# An antibody interface with a halobacterial DUF1499 protein

The starting design was an antibody Fv set against helices and strands of a DUF1499 domain-containing protein from Halobacteria. All structures and changes in binding described here came from computation, not experiment.

Starting design: VH: QVQLVQSGAEVKKPGSSVKVSCKASGYSFIFHSFNWVRQAPGQGLEWMGRIGTLFDYTDYNGKFKGRVTITADKSTSTAYMELSSLRSEDTAVYYCARDDIKYDTMAYWGQGTLVTVSS VL: DIVMTQTPLSLPVTPGEPASISCRSSKSLRPFSTDNFLYWYLQKPGQSPQLLIYQISKRASGVPDRFSGSGSGTDFTLKISRVEAEDVGVYYCAQGFDLPYTFGGGTKVEIK

Target: MRTKEFAQDTDVVFAACREVVGYVGWKPVDVESDKLTLKAFTPLSWKSFGDKIEIQVSTESGRTVVTVSSKPRFSLMNWGNDLANEGVFLEKLAQEIHRYSSR

Folding the sequences together gives this model.
Amino acid sequence: MRTKEFAQDTDVVFAACREVVGYVGWKPVDVESDKLTLKAFTPLSWKSFGDKIEIQVSTESGRTVVTVSSKPRFSLMNWGNDLANEGVFLEKLAQEIHRYSSR
Amino acid sequence: QVQLVQSGAEVKKPGSSVKVSCKASGYSFIFHSFNWVRQAPGQGLEWMGRIGTLFDYTDYNGKFKGRVTITADKSTSTAYMELSSLRSEDTAVYYCARDDIKYDTMAYWGQGTLVTVSS
Amino acid sequence: DIVMTQTPLSLPVTPGEPASISCRSSKSLRPFSTDNFLYWYLQKPGQSPQLLIYQISKRASGVPDRFSGSGSGTDFTLKISRVEAEDVGVYYCAQGFDLPYTFGGGTKVEIK
């Protein structure tokens, strides 16, 4: 589980999360807009059985916080994908929000 | 109250292009994706593509990717679909449709724009 | 592309009686233990499509409880418990699992 803070409002950051989920090739499986929560699955590959992704957008001390949790779909299998998935998502999210804000 | 208002009907010659507009009101434009769906006379629905208006990411139906361009103008809250190299089989009603975060599908639809391609 | 096959193509009904529409996908919509990518739309005569059912079985806002959706995997059903005159039109199932998004061929519900 990793977190990152953003200066933008929660509605902007949540919309950004939805676009980035699609860009990184994840499959959305649940969107709870009133809770600012996204759930997605990563694709199966020869290296991975896929992960369940949970993305939560919240407010702490006047800042928007994105929390990403990546867990294997099979609880007894940990391939280390959770740190990679969480990092790739947050890095791309930050890049895109930065590009949007610089315009 | 969400409204999607499309540009008026068009009559086009084969080989030309058409650009249909979809103006959104009643909410913030940048929070949603806009889809384009067409319906030939007496036929079903066919998804053409979409745009995410925050980062302008597009996805196209490969059937149309070479001929369809989807854009958005945030300053006017308007999405556009341009279809080039028109043929008679492109005669259809073209709908814009906005997703909804809760439903995660096309929840709000424009009134449709009839495009007729004839000599 | 995922092919969505609807049956029947035409469904004449008597008001007050039930109706049932079948939708079958060419690929399972459940590779990840949740089947959230199946939707139903209604296109009334002369109107744009409107969302009825999202995520297989959930009614969109303002949709009467006489409409219900069910199914999983490749087989899905829309039921209308008692058809009313305003329910006439063409019903489409749709999948949002893989790009391109695809629709069923439609089922025309009409009063006989």
């Amino acid at each position: 589980m990793r977190t990152k803070e953003f200066a933008q409002d929660t509605d902007v950051v949540f919309a950004a999360c939805r676009e980035v989920v699609g860009y990184v090739g994840w499959k959305p499986v649940d969107v709870e807009s009133d809770k600012l929560t996204l759930k997605a699955f990563t694709p199966l590959s020869w290296k991975s059985f896929g992960d369940k992704i949970e993305i939560q957008v919240s407010t702490e001390s006047g800042r928007t916080v994105v929390t990403v949790s990546s867990k294997p779909r099979f609880s007894l299998m940990n391939w280390g994908n959770d740190l990679a998935n969480e990092g790739v998502f947050l890095e791309k999210l930050a890049q895109e929000i930065h590009r949007y804000s610089s315009r | 109250q969400v409204q999607l208002v499309q540009s008026g009907a068009e009559v086009k010659k084969p080989g030309s292009s058409v650009k249909v507009s979809c103006k959104a009101s009643g909410y913030s434009f940048i929070f949603h994706s806009f889809n384009w769906v067409r319906q030939a006379p007496g036929q079903g629905l066919e998804w053409m593509g979409r745009i995410g208006t925050l980062f302008d990411y597009t996805d196209y139906n490969g059937k149309f990717k070479g001929r369809v361009t989807i854009t958005a103008d945030k300053s006017t809250s308007t999405a556009y679909m341009e279809l080039s190299s028109l043929r008679s089989e492109d005669t259809a009603v073209y709908y814009c449709a906005r997703d909804d975060i809760k439903y995660d599908t096309m929840a709000y639809w424009g009134q449709g724009t009839l495009v007729t391609v004839s000599s | 592309d995922i092919v969505m096959t609807q049956t029947p193509l035409s469904l004449p009904v008597t008001p007050g009686e039930p109706a049932s529409i079948s939708c079958r996908s060419s690929k399972s919509l459940r590779p990840f233990s949740t089947d959230n990518f199946l939707y139903w739309y209604l296109q009334k005569p002369g109107q744009s499509p409107q969302l009825l059912i999202y995520q297989i079985s959930k009614r969109a806002s303002g949709v009467p409880d006489r409409f219900s959706g069910s199914g999983s995997g490749t087989d899905f059903t829309l039921k209308i418990s008692r058809v009313e005159a305003e329910d006439v039109g063409v019903y489409y199932c749709a999948q949002g699992f893989d790009l391109p998004y695809t629709f069923g061929g439609g089922t025309k519900v009409e009063i006989k």

Binder residues are marked HC (heavy chain) or LC (light chain) and numbered sequentially along each chain; unmarked residues are the target's. On the helices, HC F31 lay against D11 and V12, while HC L54, HC F55 and HC Y57 of CDR-H2 covered a patch around A16, E19, Y23, E96 and Y100. HC D99 and HC D104 formed salt bridges with R18. On the strands, LC F37 rested on P28 and V29, and LC D98 paired with K27. Each design was built on, and compared with, the best so far, called the reference.

## CDR-H2 and the light-chain edge

LC P31V was predicted to be harmless but no improvement, and was not kept. Valine reached V29 and F41, whereas proline had no stable partner, so added contact alone brought no evident gain.

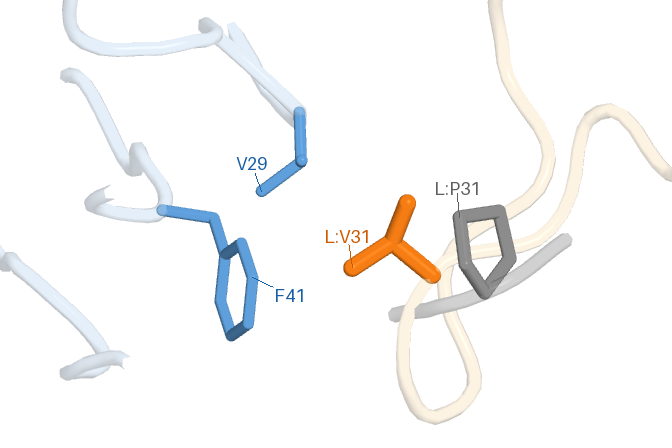
LC P31V beside target V29 and F41, with the old side chain gray, the new one orange and target residues blue. These views use one predicted model apiece and draw its polar contacts as dashes; some don't hold up in repeat predictions, and the text doesn't count them.

Together, HC L54P and LC D98E were predicted to be very harmful. The leucine had touched A15, A16 and Y100, its backbone hydrogen-bonded to E19, and the aspartate had paired with K27. The variant could not be placed reliably. Proline may have distorted the loop, although the longer acid could also have contributed.

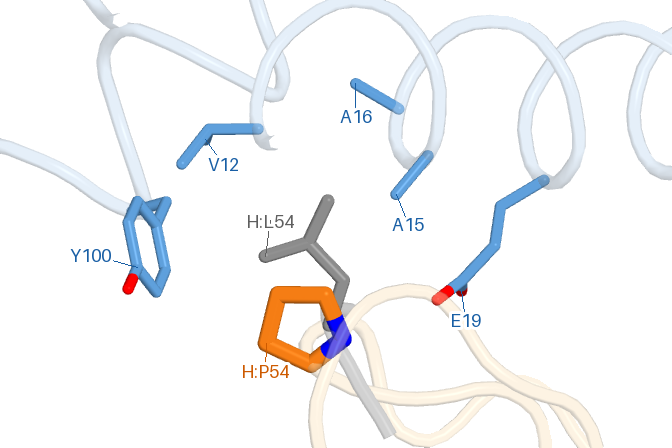
HC L54P near target A15, A16, E19 and Y100.

HC Y57L gave a design expected to be a weaker binder. Tyrosine had contacted E19 and Y23 and hydrogen-bonded to E96. Leucine's side chain cannot make that bond, a possible cost in this setting, though its position was uncertain.

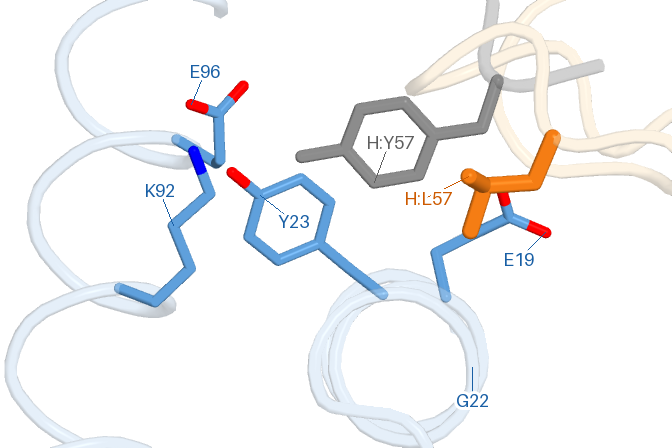
HC Y57L near target E19, Y23 and E96.

Combining HC Y57N, HC I101L, LC F37W and LC D98H was predicted to be very harmful. These swaps altered the partners of Y23, R18, P28 and K27, respectively. With no dependable model of the complex, none could be singled out.

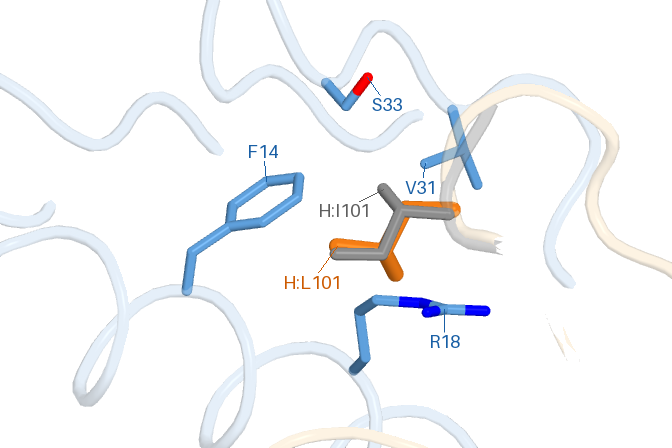
HC I101L near target R18, V31 and S33.

With HC K102L, LC P31D, LC F32Q and LC T34K, the antibody was expected to be a weaker binder. Of the original residues, only LC F32 had substantial contact, against R73. Losing an aromatic face beside arginine may have mattered, but the new arrangement was unresolved.

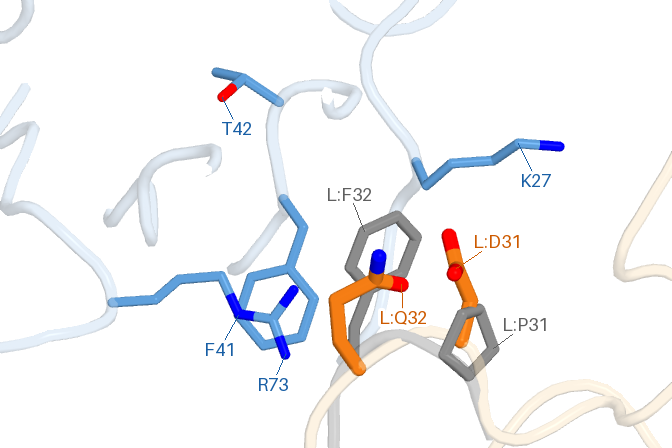
LC F32Q and LC P31D near target K27, F41 and R73.

The pair HC F55V and HC Y57E was predicted to be very harmful. Both rings had covered the helical patch. No reliable structure emerged, but valine offers less surface, and glutamate might be repelled by E19 and E96.

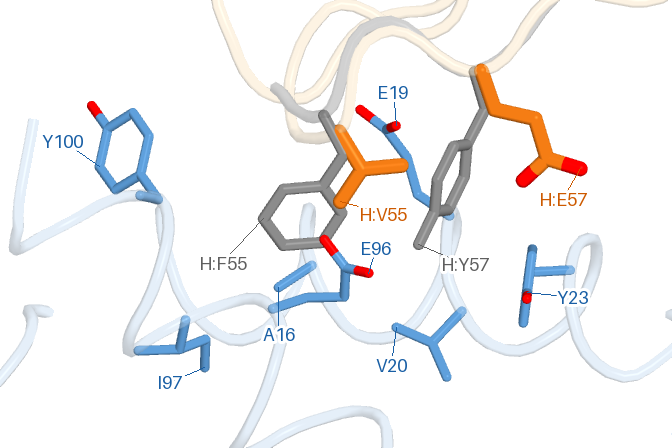
HC F55V and HC Y57E near target E19, Y23 and E96.

HC F55L alone was predicted to be helpful and entered the reference. Leucine kept the backbone hydrogen bond to E19 and contact with V20 and E96, exchanging A16 and Y100 for Y23. The binder shifted, bringing HC L54 against E96 and HC F31 against A16. A flexible nonpolar side chain may have fitted here better than the ring.

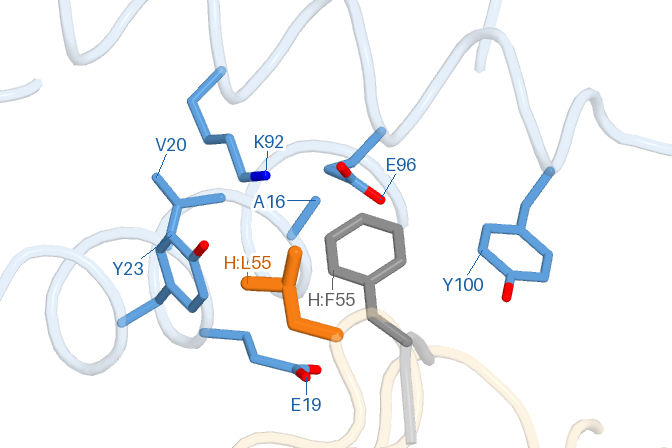
HC F55L among target E19, V20, Y23 and E96.

## The strands and the neighbouring helical patch

The design carrying HC T105Y, LC R30Q, LC S33N and LC F97L was expected to be a weaker binder. LC F97 had lain against K27 and made a backbone hydrogen bond to it; in the shifted complex, leucine only grazed it. The other sites had little or no contact, making this loss a plausible but unisolated cause.

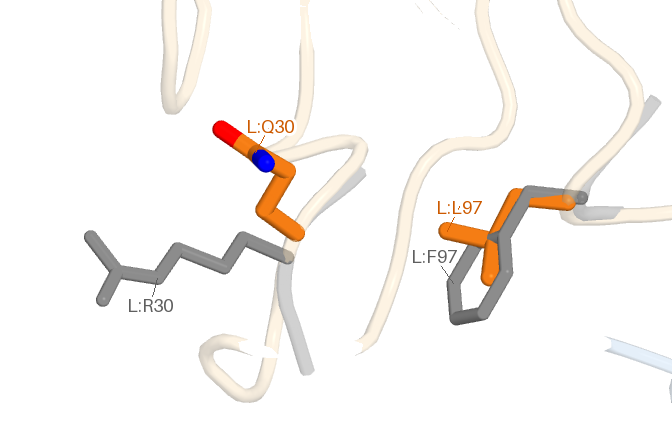
The swaps LC F97L and LC R30Q.

Pairing HC K102T with LC P31V was predicted to be harmful. Valine added F41 to an existing V29 contact, but the backbone hydrogen bond between HC K102 and S33 gave way to a glancing touch, and HC I101 left A15. The two swaps' effects could not be separated.

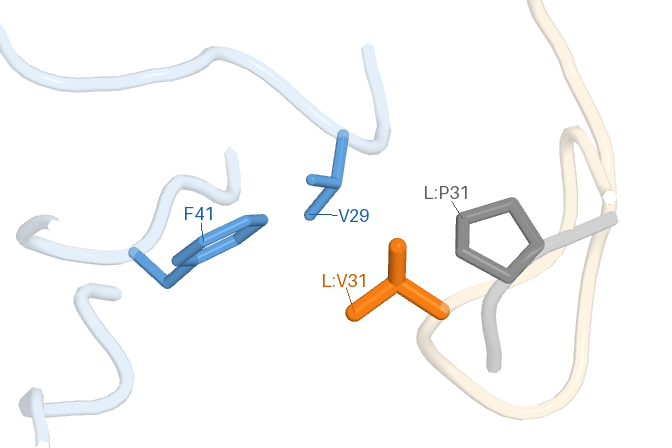
LC P31V beside target V29 and F41.

LC N36R with LC D98V was expected to make a much weaker binder. The asparagine had hydrogen-bonded to D30, and the aspartate had formed a salt bridge with K27. Valine cannot replace that charge pair, and arginine may have been too long, though the variant's placement was uncertain.

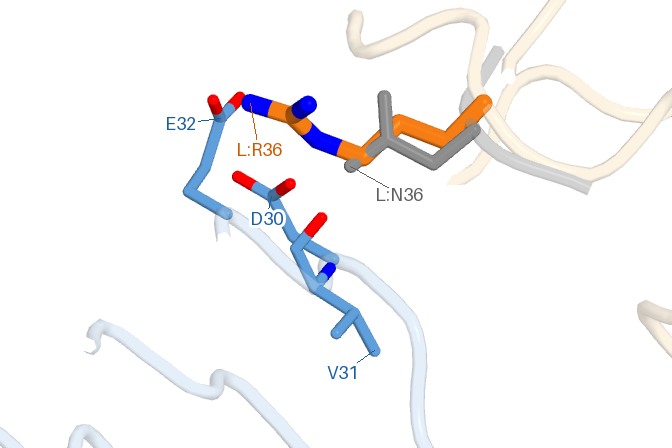
LC N36R near target D30, V31 and E32.

The set HC F31Y, HC L55Q, HC Y57H and LC F97L was predicted to be very harmful. The old residues had covered V12, V20, Y23 and K27, among others. Greater polarity against the helices may have been costly, but no trustworthy complex was available to show it.

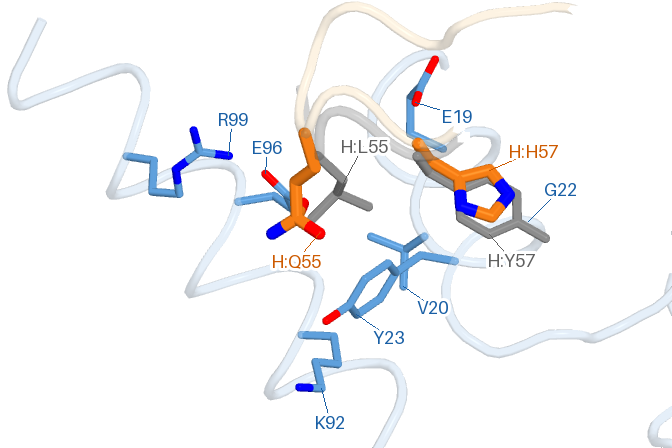
HC L55Q and HC Y57H near target E19, V20, Y23 and E96.

After HC Y27N and HC L55D, a much weaker binder was expected. HC Y27 had no persistent contact, whereas HC L55 lay against E19, V20, Y23 and E96. The new geometry was unclear; aspartate might repel the two glutamates, and losing the tyrosine could have disturbed CDR-H1.

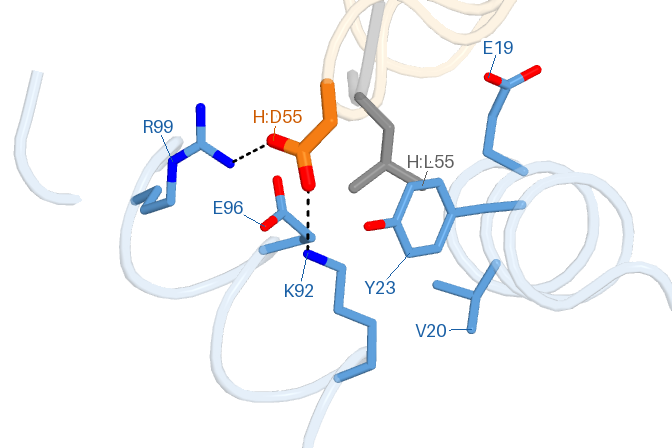
HC L55D near target E19, V20, Y23 and E96.

The single swap HC Y57W was predicted to be harmful. Tryptophan still touched G22 and Y23 but lacked the hydrogen bond that tyrosine made to the G22 backbone in this reference. HC L54 and HC K74 also lost Y100, suggesting that the larger ring unsettled neighbouring contacts.

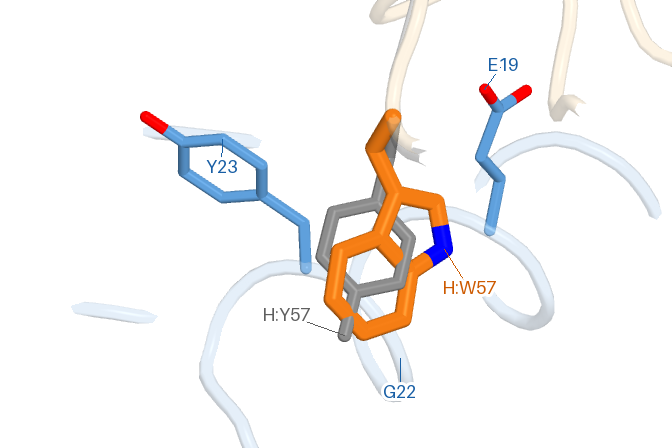
HC Y57W beside target E19, G22 and Y23.

On its own, LC F37W was predicted to be very harmful. Phenylalanine had fitted along the strand from P28 to V31. The bulkier indole may have lacked room, although it could not be positioned with confidence.

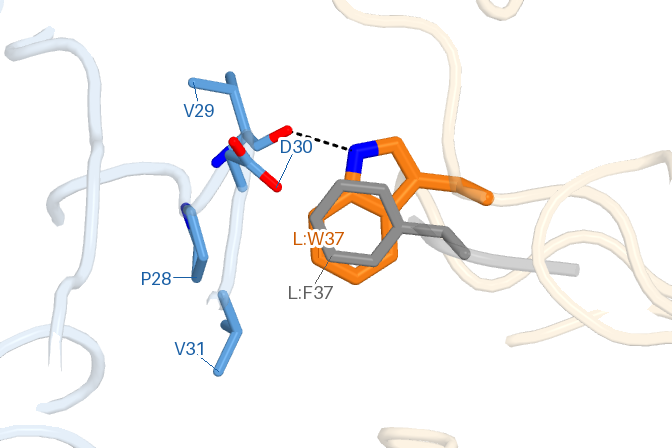
LC F37W near target P28, V29, D30 and V31.

## CDR-H3 and CDR-H2 around R18 and E19

HC K102T with HC D104H was expected to give a stronger binder, and both were carried forward. Histidine gave up the R18 salt bridge but stayed against V31 and hydrogen-bonded to its backbone, while threonine lost the bond to S33. The binder moved, bringing HC L54 onto V12 and A15. Since HC K102T had also appeared in an unfavourable pair, histidine may have contributed, but it was never tested alone.

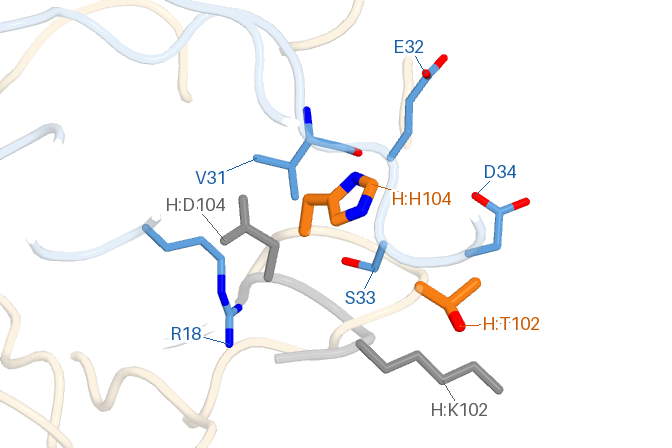
HC D104H and HC K102T near target R18, V31 and S33.

HC Y57F was predicted to be harmful. The ring contacted E19, V20, Y23 and E96, but the hydrogen bonds to G22 and E19 disappeared, as did a backbone bond between HC L55 and Y23. The hydroxyl probably helped to seat this version of the loop.

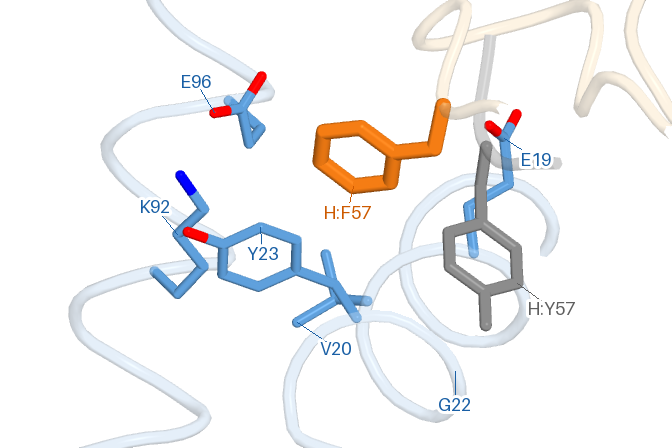
HC Y57F among target E19, G22, Y23 and E96.

Taken together, HC D56G, HC Y57L, HC D99A and LC P31V were predicted to be helpful, and all entered the reference. Glycine lost a salt bridge with R103, and leucine traded G22 for E96, yet both kept backbone hydrogen bonds to E19. HC position 99 had no stable contact before or after, and LC V31 retained F41 but not V29. As the binder shifted, HC I101 gained E19, and HC T102 gained P28 and V31. HC Y57L had been unfavourable alone, so either the altered loop accommodated it or the other swaps outweighed its cost.

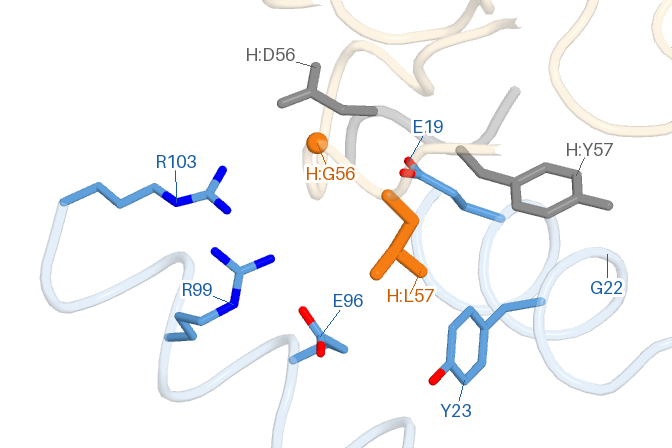
HC Y57L and HC D56G near target E19, Y23, E96 and R103.

A design with HC L54F, HC G56S, HC I101L and LC F97R was expected to be a much weaker binder. The replaced residues had engaged V12, A15, A16 and Y100; E19; R18 and E19; and K27, respectively. Crowding at the helices or repulsion between arginine and K27 could account for this, but the complex was too uncertain to tell.

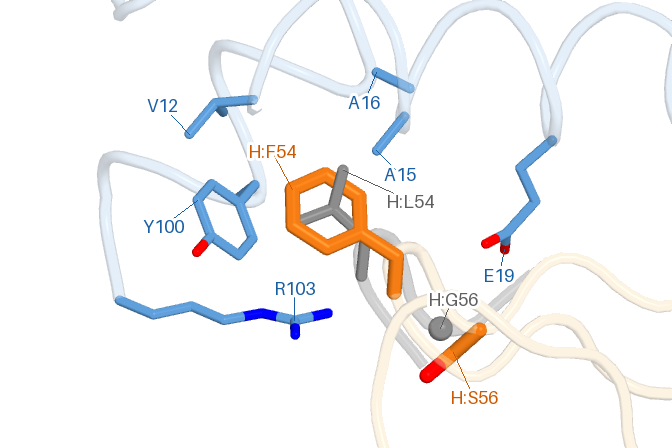
HC L54F and HC G56S near target A15, A16, E19 and Y100.

## The interface as a whole

The best design carried HC F55L, HC D56G, HC Y57L, HC D99A, HC K102T, HC D104H and LC P31V. It was expected to be a much stronger binder than the start, and its interface was modelled with moderate confidence.

Final design: VH: QVQLVQSGAEVKKPGSSVKVSCKASGYSFIFHSFNWVRQAPGQGLEWMGRIGTLLGLTDYNGKFKGRVTITADKSTSTAYMELSSLRSEDTAVYYCARADITYHTMAYWGQGTLVTVSS VL: DIVMTQTPLSLPVTPGEPASISCRSSKSLRVFSTDNFLYWYLQKPGQSPQLLIYQISKRASGVPDRFSGSGSGTDFTLKISRVEAEDVGVYYCAQGFDLPYTFGGGTKVEIK

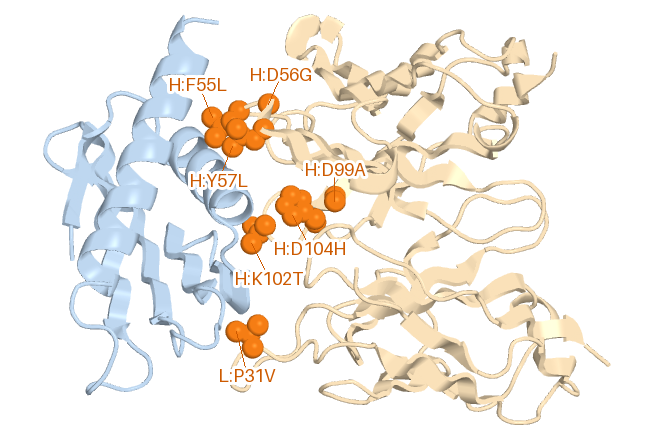
The final complex, with the target pale blue, the binder pale orange and side chains that differ from the start as orange spheres.

On the helices, the predictions favoured medium-sized nonpolar side chains at HC 54 and HC 55, with the CDR-H2 backbone hydrogen-bonded to E19. Only HC F55L was helpful in isolation. At HC 57, tyrosine beat every single replacement, and leucine was accepted only in a combination that included HC G56. In CDR-H3, the favoured design used uncharged residues: HC I101 against R18 and E19, and HC T102 and HC Y103 along the strand. It also retained LC N36 for hydrogen bonding, phenylalanines at LC 32, LC 37 and LC 97, and the acid LC D98 opposite K27.

The predictions argued directly against tryptophan at HC 57 or LC 37. Less directly, through combined swaps, they discouraged proline or phenylalanine at HC 54, small, polar or acidic residues at HC 55, and disturbing the light-chain partners of K27.